# Design review: a minibinder for a Parcubacteria nucleotidyl transferase domain protein

The target was the polymerase nucleotidyl transferase domain-containing protein from the Parcubacteria group.

Target sequence: MTTISEEKLKETVTPFLKEAGVIRSSLFGSYARGEANEASDVDILIEAPDGMTLFGLGRLKRLLENALGREVDILTYGGIDPKLEKYILKDLVPIF

Starting binder sequence: MSKKEKAIEDFRDELKVIFDNANPDESPEVLKKDAREEVKKFNDLLKELGEELITEEEFKETLKQVYEKYKGKSPKISELFELIKEAIEEKFNQ

Structure prediction before any mutation:
Amino acid sequence: MTTISEEKLKETVTPFLKEAGVIRSSLFGSYARGEANEASDVDILIEAPDGMTLFGLGRLKRLLENALGREVDILTYGGIDPKLEKYILKDLVPIF
Amino acid sequence: MSKKEKAIEDFRDELKVIFDNANPDESPEVLKKDAREEVKKFNDLLKELGEELITEEEFKETLKQVYEKYKGKSPKISELFELIKEAIEEKFNQ
Repeated sequence: MTTISEEKLKETVTPFLKEAGVIRSSLFGSYARGEANEASDVDILIEAPDGMTLFGLGRLKRLLENALGREVDILTYGGIDPKLEKYILKDLVPIF
Repeated sequence: MSKKEKAIEDFRDELKVIFDNANPDESPEVLKKDAREEVKKFNDLLKELGEELITEEEFKETLKQVYEKYKGKSPKISELFELIKEAIEEKFNQ
């Protein structure tokens, strides 16, 4: 109904991220800053395993959206726009 | 929504994250192979379900629709579009 609690969000996504082989993961964006509202996307940064492809990442996004019932943005560390890196990395909230 | 429509939406969602995470490190060969395999997976599922398959034109139209939202953001976006389009065409030319 409203925003997803941080605890519930972590509980929901962790099994999917671990099954995909994600090495570490953090929230960023509005959920990490405590500014999320019911329309906010869930922004997730991951360290992908060796061999994860762009289509593999696409499939992971779809699985997380189905599990959370809202739009998920996934970034990898290698995919961060250098101009935004400082802003993204300063407010991370670890998932694992 | 039909099983076919759901599969098209799933393909669209995968494309969005691909364009969101466009980076220079994935080889064109790997990307095209994965794209051909993904197209095959969607249609294999529909075939198992006895549903109408997604056509080449439908895959390409979906790709174009997503691309239009991203084009102009970087040269990598256009490169990804062309590679995925070629992979779709190659898959259906087999």

Every structure and binding outcome here was computed, and none was measured.

## The first helix, facing target Leu54, Phe55 and Arg62

Asp10Glu with Glu14Asp: predicted binding held about steady versus the starting design, which remained the incumbent. Both positions lay on the binder's first helix, and both formed salt bridges with target Arg62 before and after the changes. The shorter residue 14 rested against target Phe55 instead of Gly58, while binder Val17 gained contact with target Ile74 and binder Asn21 a hydrogen bond to target Thr76. Arg62 seemed to accept either arrangement of the two acids.

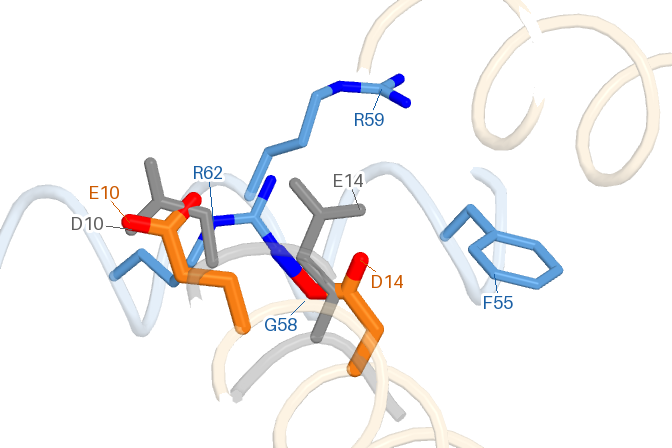
Asp10Glu and Glu14Asp near target Phe55, Gly58, Arg59 and Arg62, with old side chains gray, new ones orange and target residues blue. These views use one predicted model apiece and draw its polar contacts as dashes; the discussion ignores those that don't recur across predictions.

Ile18Arg was predicted to be unfavorable for binding. Binder Ile18, further along the first helix, had lain against target Leu54 and Phe55, and the arginine variant could not be placed with confidence. A long, charged side chain was probably a poor partner for these two hydrophobic residues.

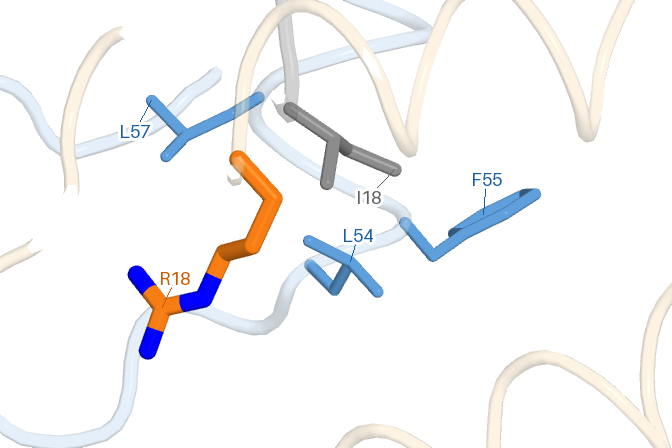
Ile18Arg beside target Leu54, Phe55 and Leu57.

Swapping in Ile18Val left the design a stronger predicted binder, and it became the incumbent. Valine kept the contacts with target Leu54 and Phe55, and binder Phe42 came to rest against target Arg62. Trimming one carbon while retaining a branched, hydrophobic side chain may have let the two surfaces settle together better.

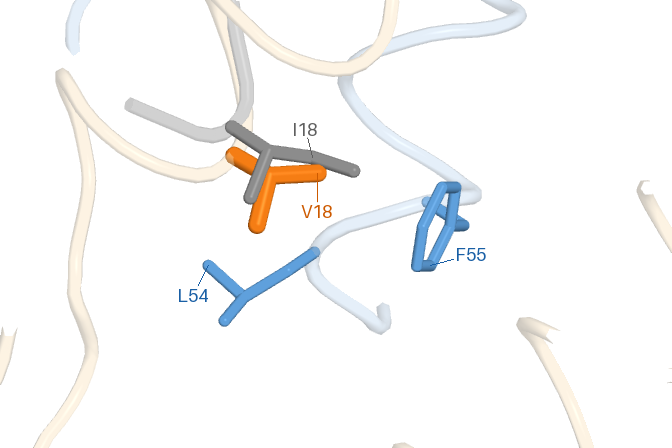
Ile18Val beside target Leu54 and Phe55.

The prediction was that Glu14Arg with Leu15Met greatly weakened binding. Binder Glu14 had touched target Gly58 and Arg59 and formed a salt bridge with Arg62, while binder Leu15 had met target Phe55. The variant gave no reliable arrangement of the complex. Repulsion between the new arginine and the target's arginines was plausible, but this variant could not separate the two changes.

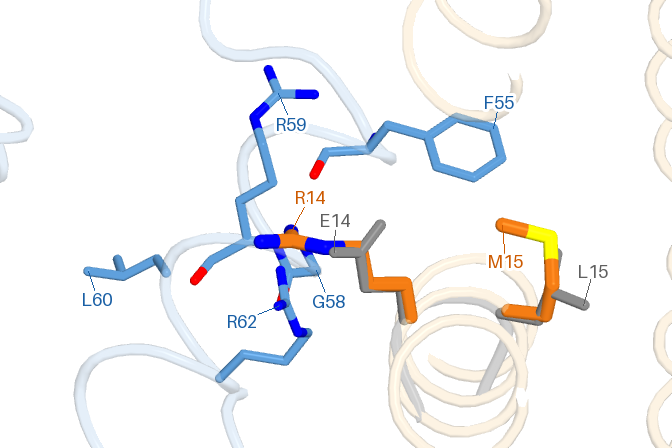
Glu14Arg and Leu15Met, overlaid on the earlier design's pose, with target Phe55, Gly58, Arg59 and Arg62.

## Around target Thr53, Phe55 and Arg59

Glu26Phe: predicted binding deteriorated sharply versus the incumbent. From the loop after the binder's first helix, Glu26 had contacted target Thr53 and Leu54 and hydrogen-bonded to the Leu54 backbone. The variant's position on the target was uncertain. Phenylalanine's side chain could not supply that hydrogen bond, which may have anchored the loop.

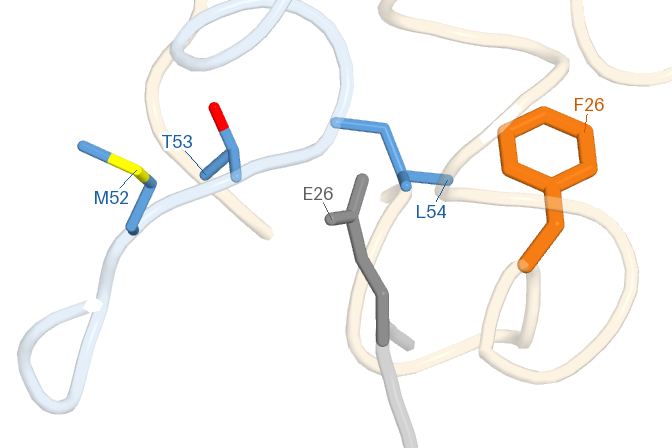
Glu26Phe, overlaid on the earlier design's pose, with target Met52, Thr53 and Leu54.

Glu38Tyr was highly unfavorable for modelled binding. Glu38, on the binder's second helix, had lain against target Phe55 and formed a salt bridge with target Arg59. No dependable binding geometry emerged with tyrosine. The lost charge, the bulky ring or both could have been responsible.

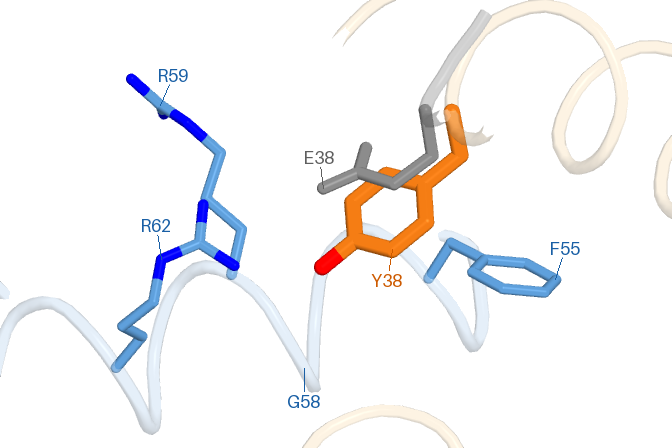
Glu38Tyr near target Phe55, Gly58, Arg59 and Arg62.

Introducing Val18Leu made the design a weaker predicted binder. Leucine still reached target Leu54 and Phe55, and binder Glu14 gained contact with Phe55. However, binder Glu26 lost its contact with target Thr53 and its hydrogen bond to the Leu54 backbone, and binder Leu31 came away from Phe55. The larger, differently branched residue apparently fitted at the expense of its neighbors.

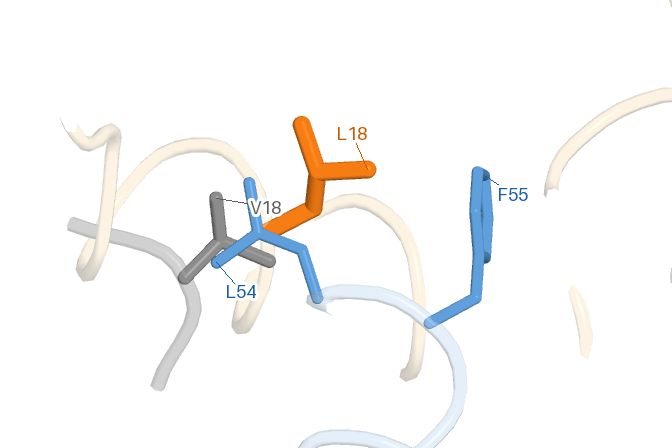
Val18Leu beside target Leu54 and Phe55.

The calculations suggested that Lys41Ile weakened binding severely. Lys41, on the binder's second helix, had sat close to the like charge of target Arg59, yet removing that apparent repulsion left the complex without a trustworthy structure. The contacts did not explain this result.

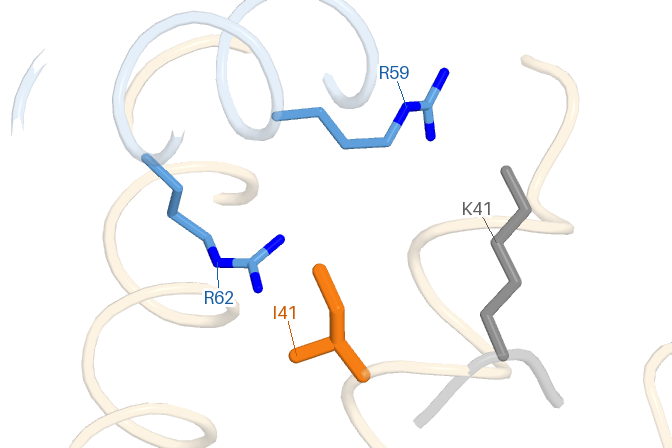
Lys41Ile, overlaid on the earlier design's pose, with target Arg59 and Arg62.

Leu15Met alone: computed binding fell far below the incumbent's. Where binder Leu15 had pressed against target Phe55, the methionine variant could not be reliably positioned, suggesting that the site depended on leucine's shape as well as its hydrophobicity. Because this change was so damaging by itself, the earlier double variant revealed little about Glu14Arg.

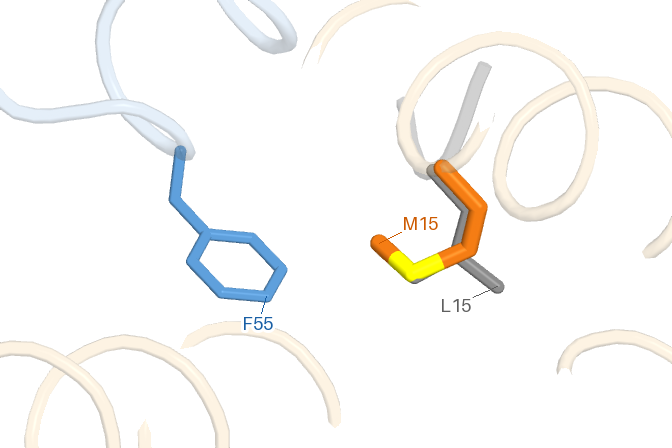
Leu15Met beside target Phe55.

Ile84Ala was unfavorable for predicted binding. Ile84 had reached target Phe55 from the binder's fourth helix, whereas alanine made no lasting target contact. Binder Phe42 also lost touch with target Arg62. The short side chain probably left a gap in the pocket around the Phe55 ring.

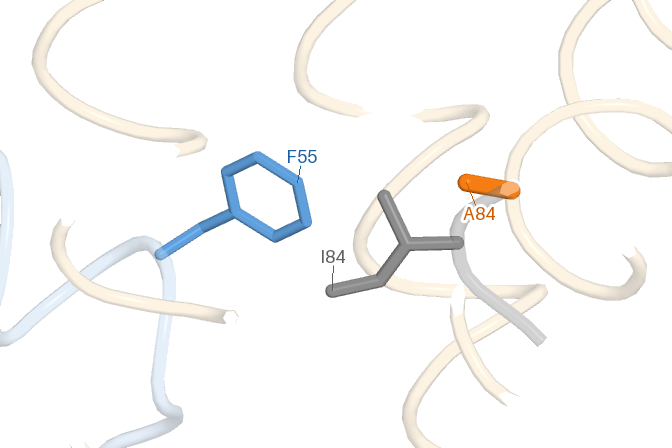
Ile84Ala near target Phe55.

Swapping in Asp34Thr and Lys73Leu gave a stronger predicted binder, and both joined Ile18Val in the incumbent. On the binder's second helix, Asp34 had hydrogen-bonded to target Thr53 and touched both Thr53 and Phe55; threonine kept only the packing against Thr53. Binder loop residue 73 had no persistent target contact in either form. Binder Phe42 left target Arg62, and binder Asp20 approached the like charge of target Asp73. These contacts did not account for the gain, and neither change could be credited alone.

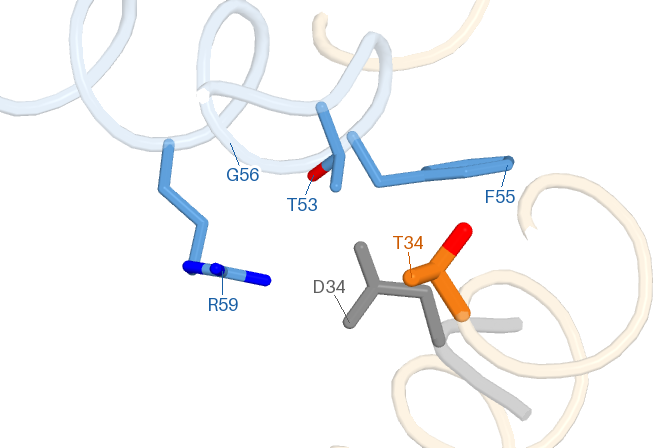
Asp34Thr near target Thr53, Phe55, Gly56 and Arg59.

## The first helix's acidic edge and the Phe55 pocket

The prediction for Asp13Pro was much weaker binding. Binder Asp13 had touched target Lys61 and lain near the like charge of target Glu65, and with proline the docking became uncertain. Proline lacks a backbone amide hydrogen, so it probably disturbed the first helix enough to outweigh any relief from repulsion.

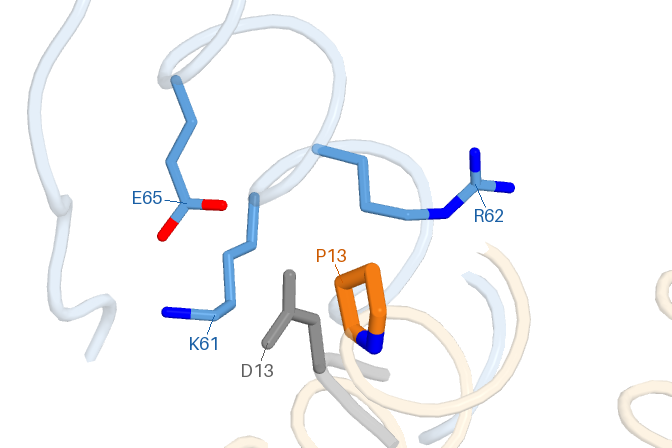
Asp13Pro, overlaid on the earlier design's pose, with target Lys61, Arg62 and Glu65.

Ala35Val: modelled binding deteriorated steeply versus the incumbent. Ala35, on the binder's second helix, had sat directly against target Phe55, and the valine variant yielded no convincing complex. There was likely no room for two more methyl groups beside the ring.

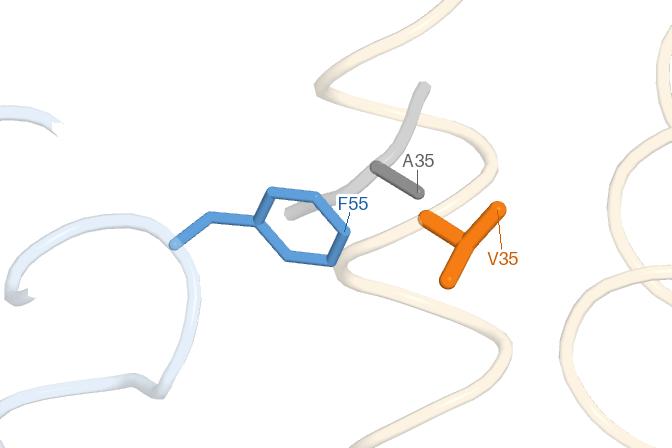
Ala35Val beside target Phe55.

Leu80Met with Ile84Val was strongly unfavorable for predicted binding. On the binder's fourth helix, Leu80 had only grazed target Leu54, while Ile84 had contacted target Phe55. Neither new side chain could be located with confidence. Shortening residue 84 may have loosened the pocket, as alanine seemed to, but the methionine's share of the loss remained unknown.

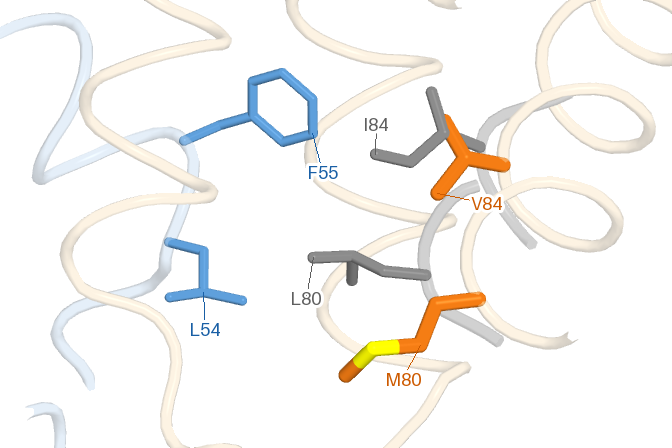
Leu80Met and Ile84Val, overlaid on the earlier design's pose, with target Leu54 and Phe55.

Introducing Leu15Tyr left the design a far weaker predicted binder. Tyrosine touched target Phe55 just as leucine had, so the contacts alone offered no explanation. Taken with the methionine result, this suggested that binder position 15 needed a close match of shape that an aromatic ring did not provide.

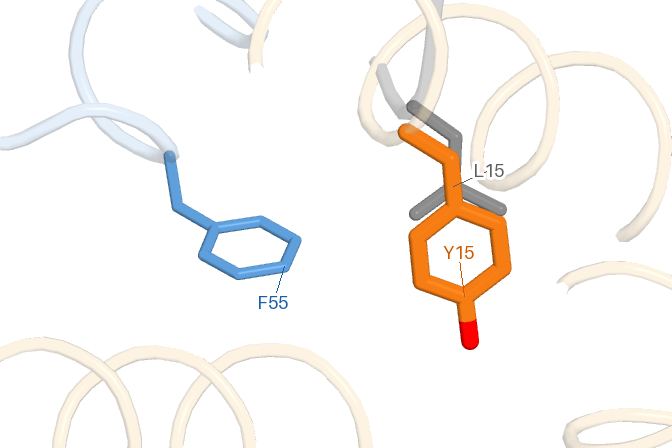
Leu15Tyr beside target Phe55.

The calculations indicated that Asp20Ser greatly weakened binding. Asp20, at the end of the binder's first helix, had been near the like charge of target Asp73, but the neutral serine gave no well-defined binding mode. As with binder Lys41, removing an apparent repulsion was costly for reasons the contacts did not reveal.

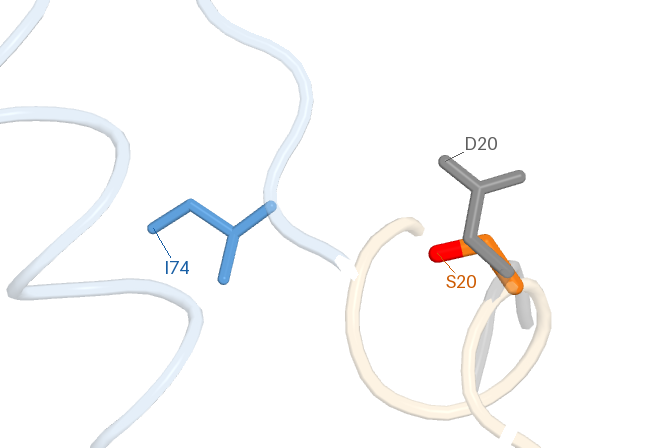
Asp20Ser near target Ile74.

## The loop after the first helix and its flanking helices

Ala22Pro: predicted binding improved greatly over the incumbent, and the change was carried forward. Ala22, in the binder's loop, had made no regular contact with the target, and proline only brushed target Gly79. Elsewhere, binder Asp13 gained a salt bridge with target Lys61, binder Val17 met target Ile74, and binder Asn21 met Gly79. Proline's restricted backbone may have held the loop in a shape that seated these other residues better.

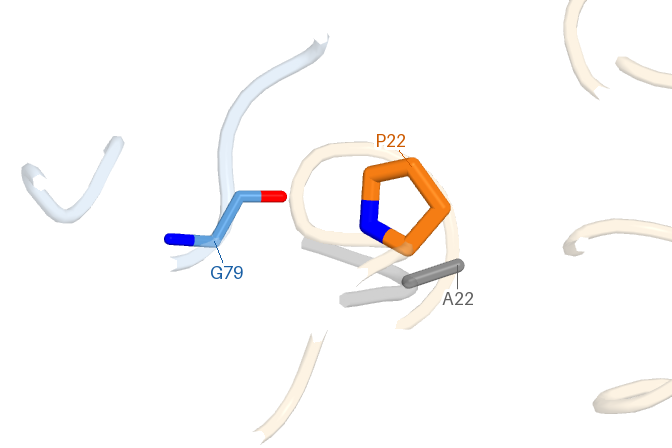
Ala22Pro near target Gly79.

Glu14Asp with Leu31Tyr was very unfavorable for computed binding. Binder Glu14 had touched target Gly58 and formed a salt bridge with Arg62, while Leu31, on the binder's second helix, had lain against target Leu54 and Phe55. How the variant sat on the target was unresolved. Glu14Asp had been tolerated alongside Asp10Glu, making crowding by tyrosine the likelier cause, although neither change was tested alone.

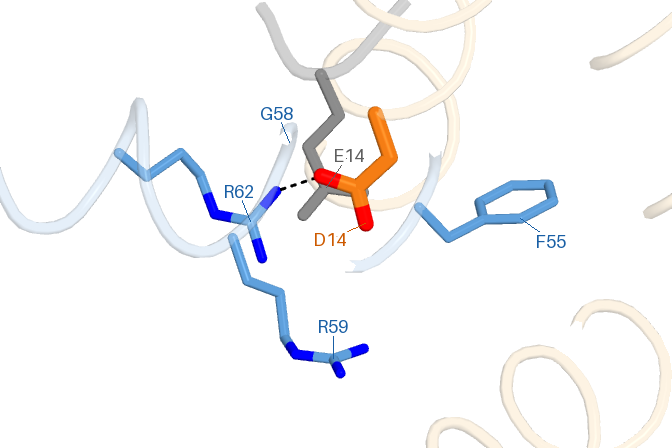
Glu14Asp near target Phe55, Gly58, Arg59 and Arg62.

Swapping in Pro24Tyr produced a stronger predicted binder, which became the incumbent. Pro24, in the binder's loop, had touched only target Leu54. Tyrosine spread across target Ala48, Met52, Thr53, Leu54, Leu57 and Thr76 and hydrogen-bonded to the Met52 backbone. Binder Asn21 gained packing against Thr76, while binder Val17 lost target Ile74 and binder Leu31 lost Leu54. A ring tipped with a hydroxyl seemed well suited to this largely nonpolar patch with an accessible backbone.

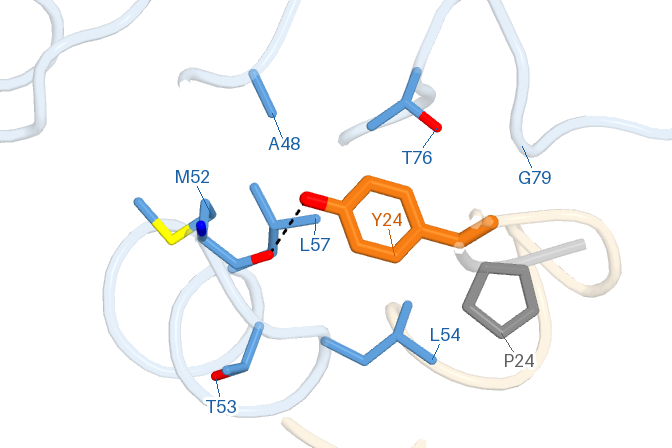
Pro24Tyr among target Ala48, Met52, Thr53, Leu54, Leu57 and Thr76.

## The interface as a whole

The best design carried Ile18Val, Ala22Pro, Pro24Tyr, Asp34Thr and Lys73Leu. It was predicted to bind far better than the starting design, and its interface was modelled with confidence.

Final binder sequence: MSKKEKAIEDFRDELKVVFDNPNYDESPEVLKKTAREEVKKFNDLLKELGEELITEEEFKETLKQVYEKYKGLSPKISELFELIKEAIEEKFNQ

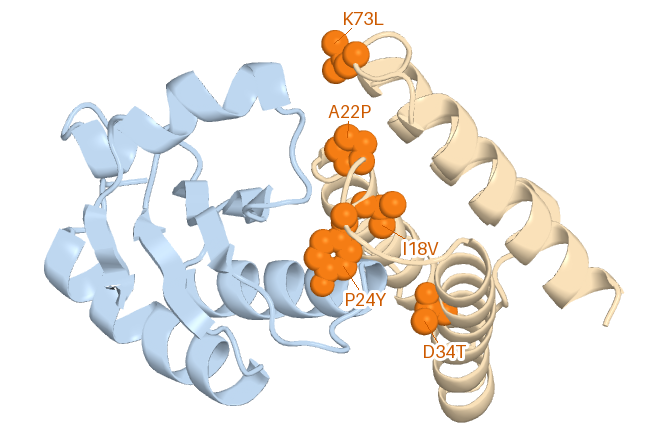
The final complex, with the target pale blue, the binder pale orange and the side chains that differ from the start as orange spheres.

The predictions favored a closely fitted hydrophobic pocket around target Phe55, lined by binder Leu15, Val18, Leu31, Ala35 and Ile84. Size and shape appeared to matter throughout. Valine did best of the residues tried at 18, leucine far outperformed methionine and tyrosine at 15, and both enlarging Ala35 and cutting Ile84 back to alanine were costly.

In the binder's loop, the predictions favored proline at 22 and tyrosine at 24, the latter reaching the patch around target Met52 and Leu57. Polar residues tied the final loop to the target's backbone: binder Asn21 to target Ile74 and Thr76, Asn23 to target Gly79 and Ile80, and Glu26 to target Leu54. The two asparagines were never varied, so their importance was inferred from contacts alone.

Along the rim, the favored design paired binder acids with target bases: Asp10 and Glu14 with Arg62, Asp13 with Lys61, and Glu38 with Arg59. The predictions argued against the aromatic replacements tried at binder Glu26 and Glu38, and against proline within the first helix. They also favored keeping binder Asp20 and Lys41, where a nearby like charge was a poor guide to what could safely be replaced.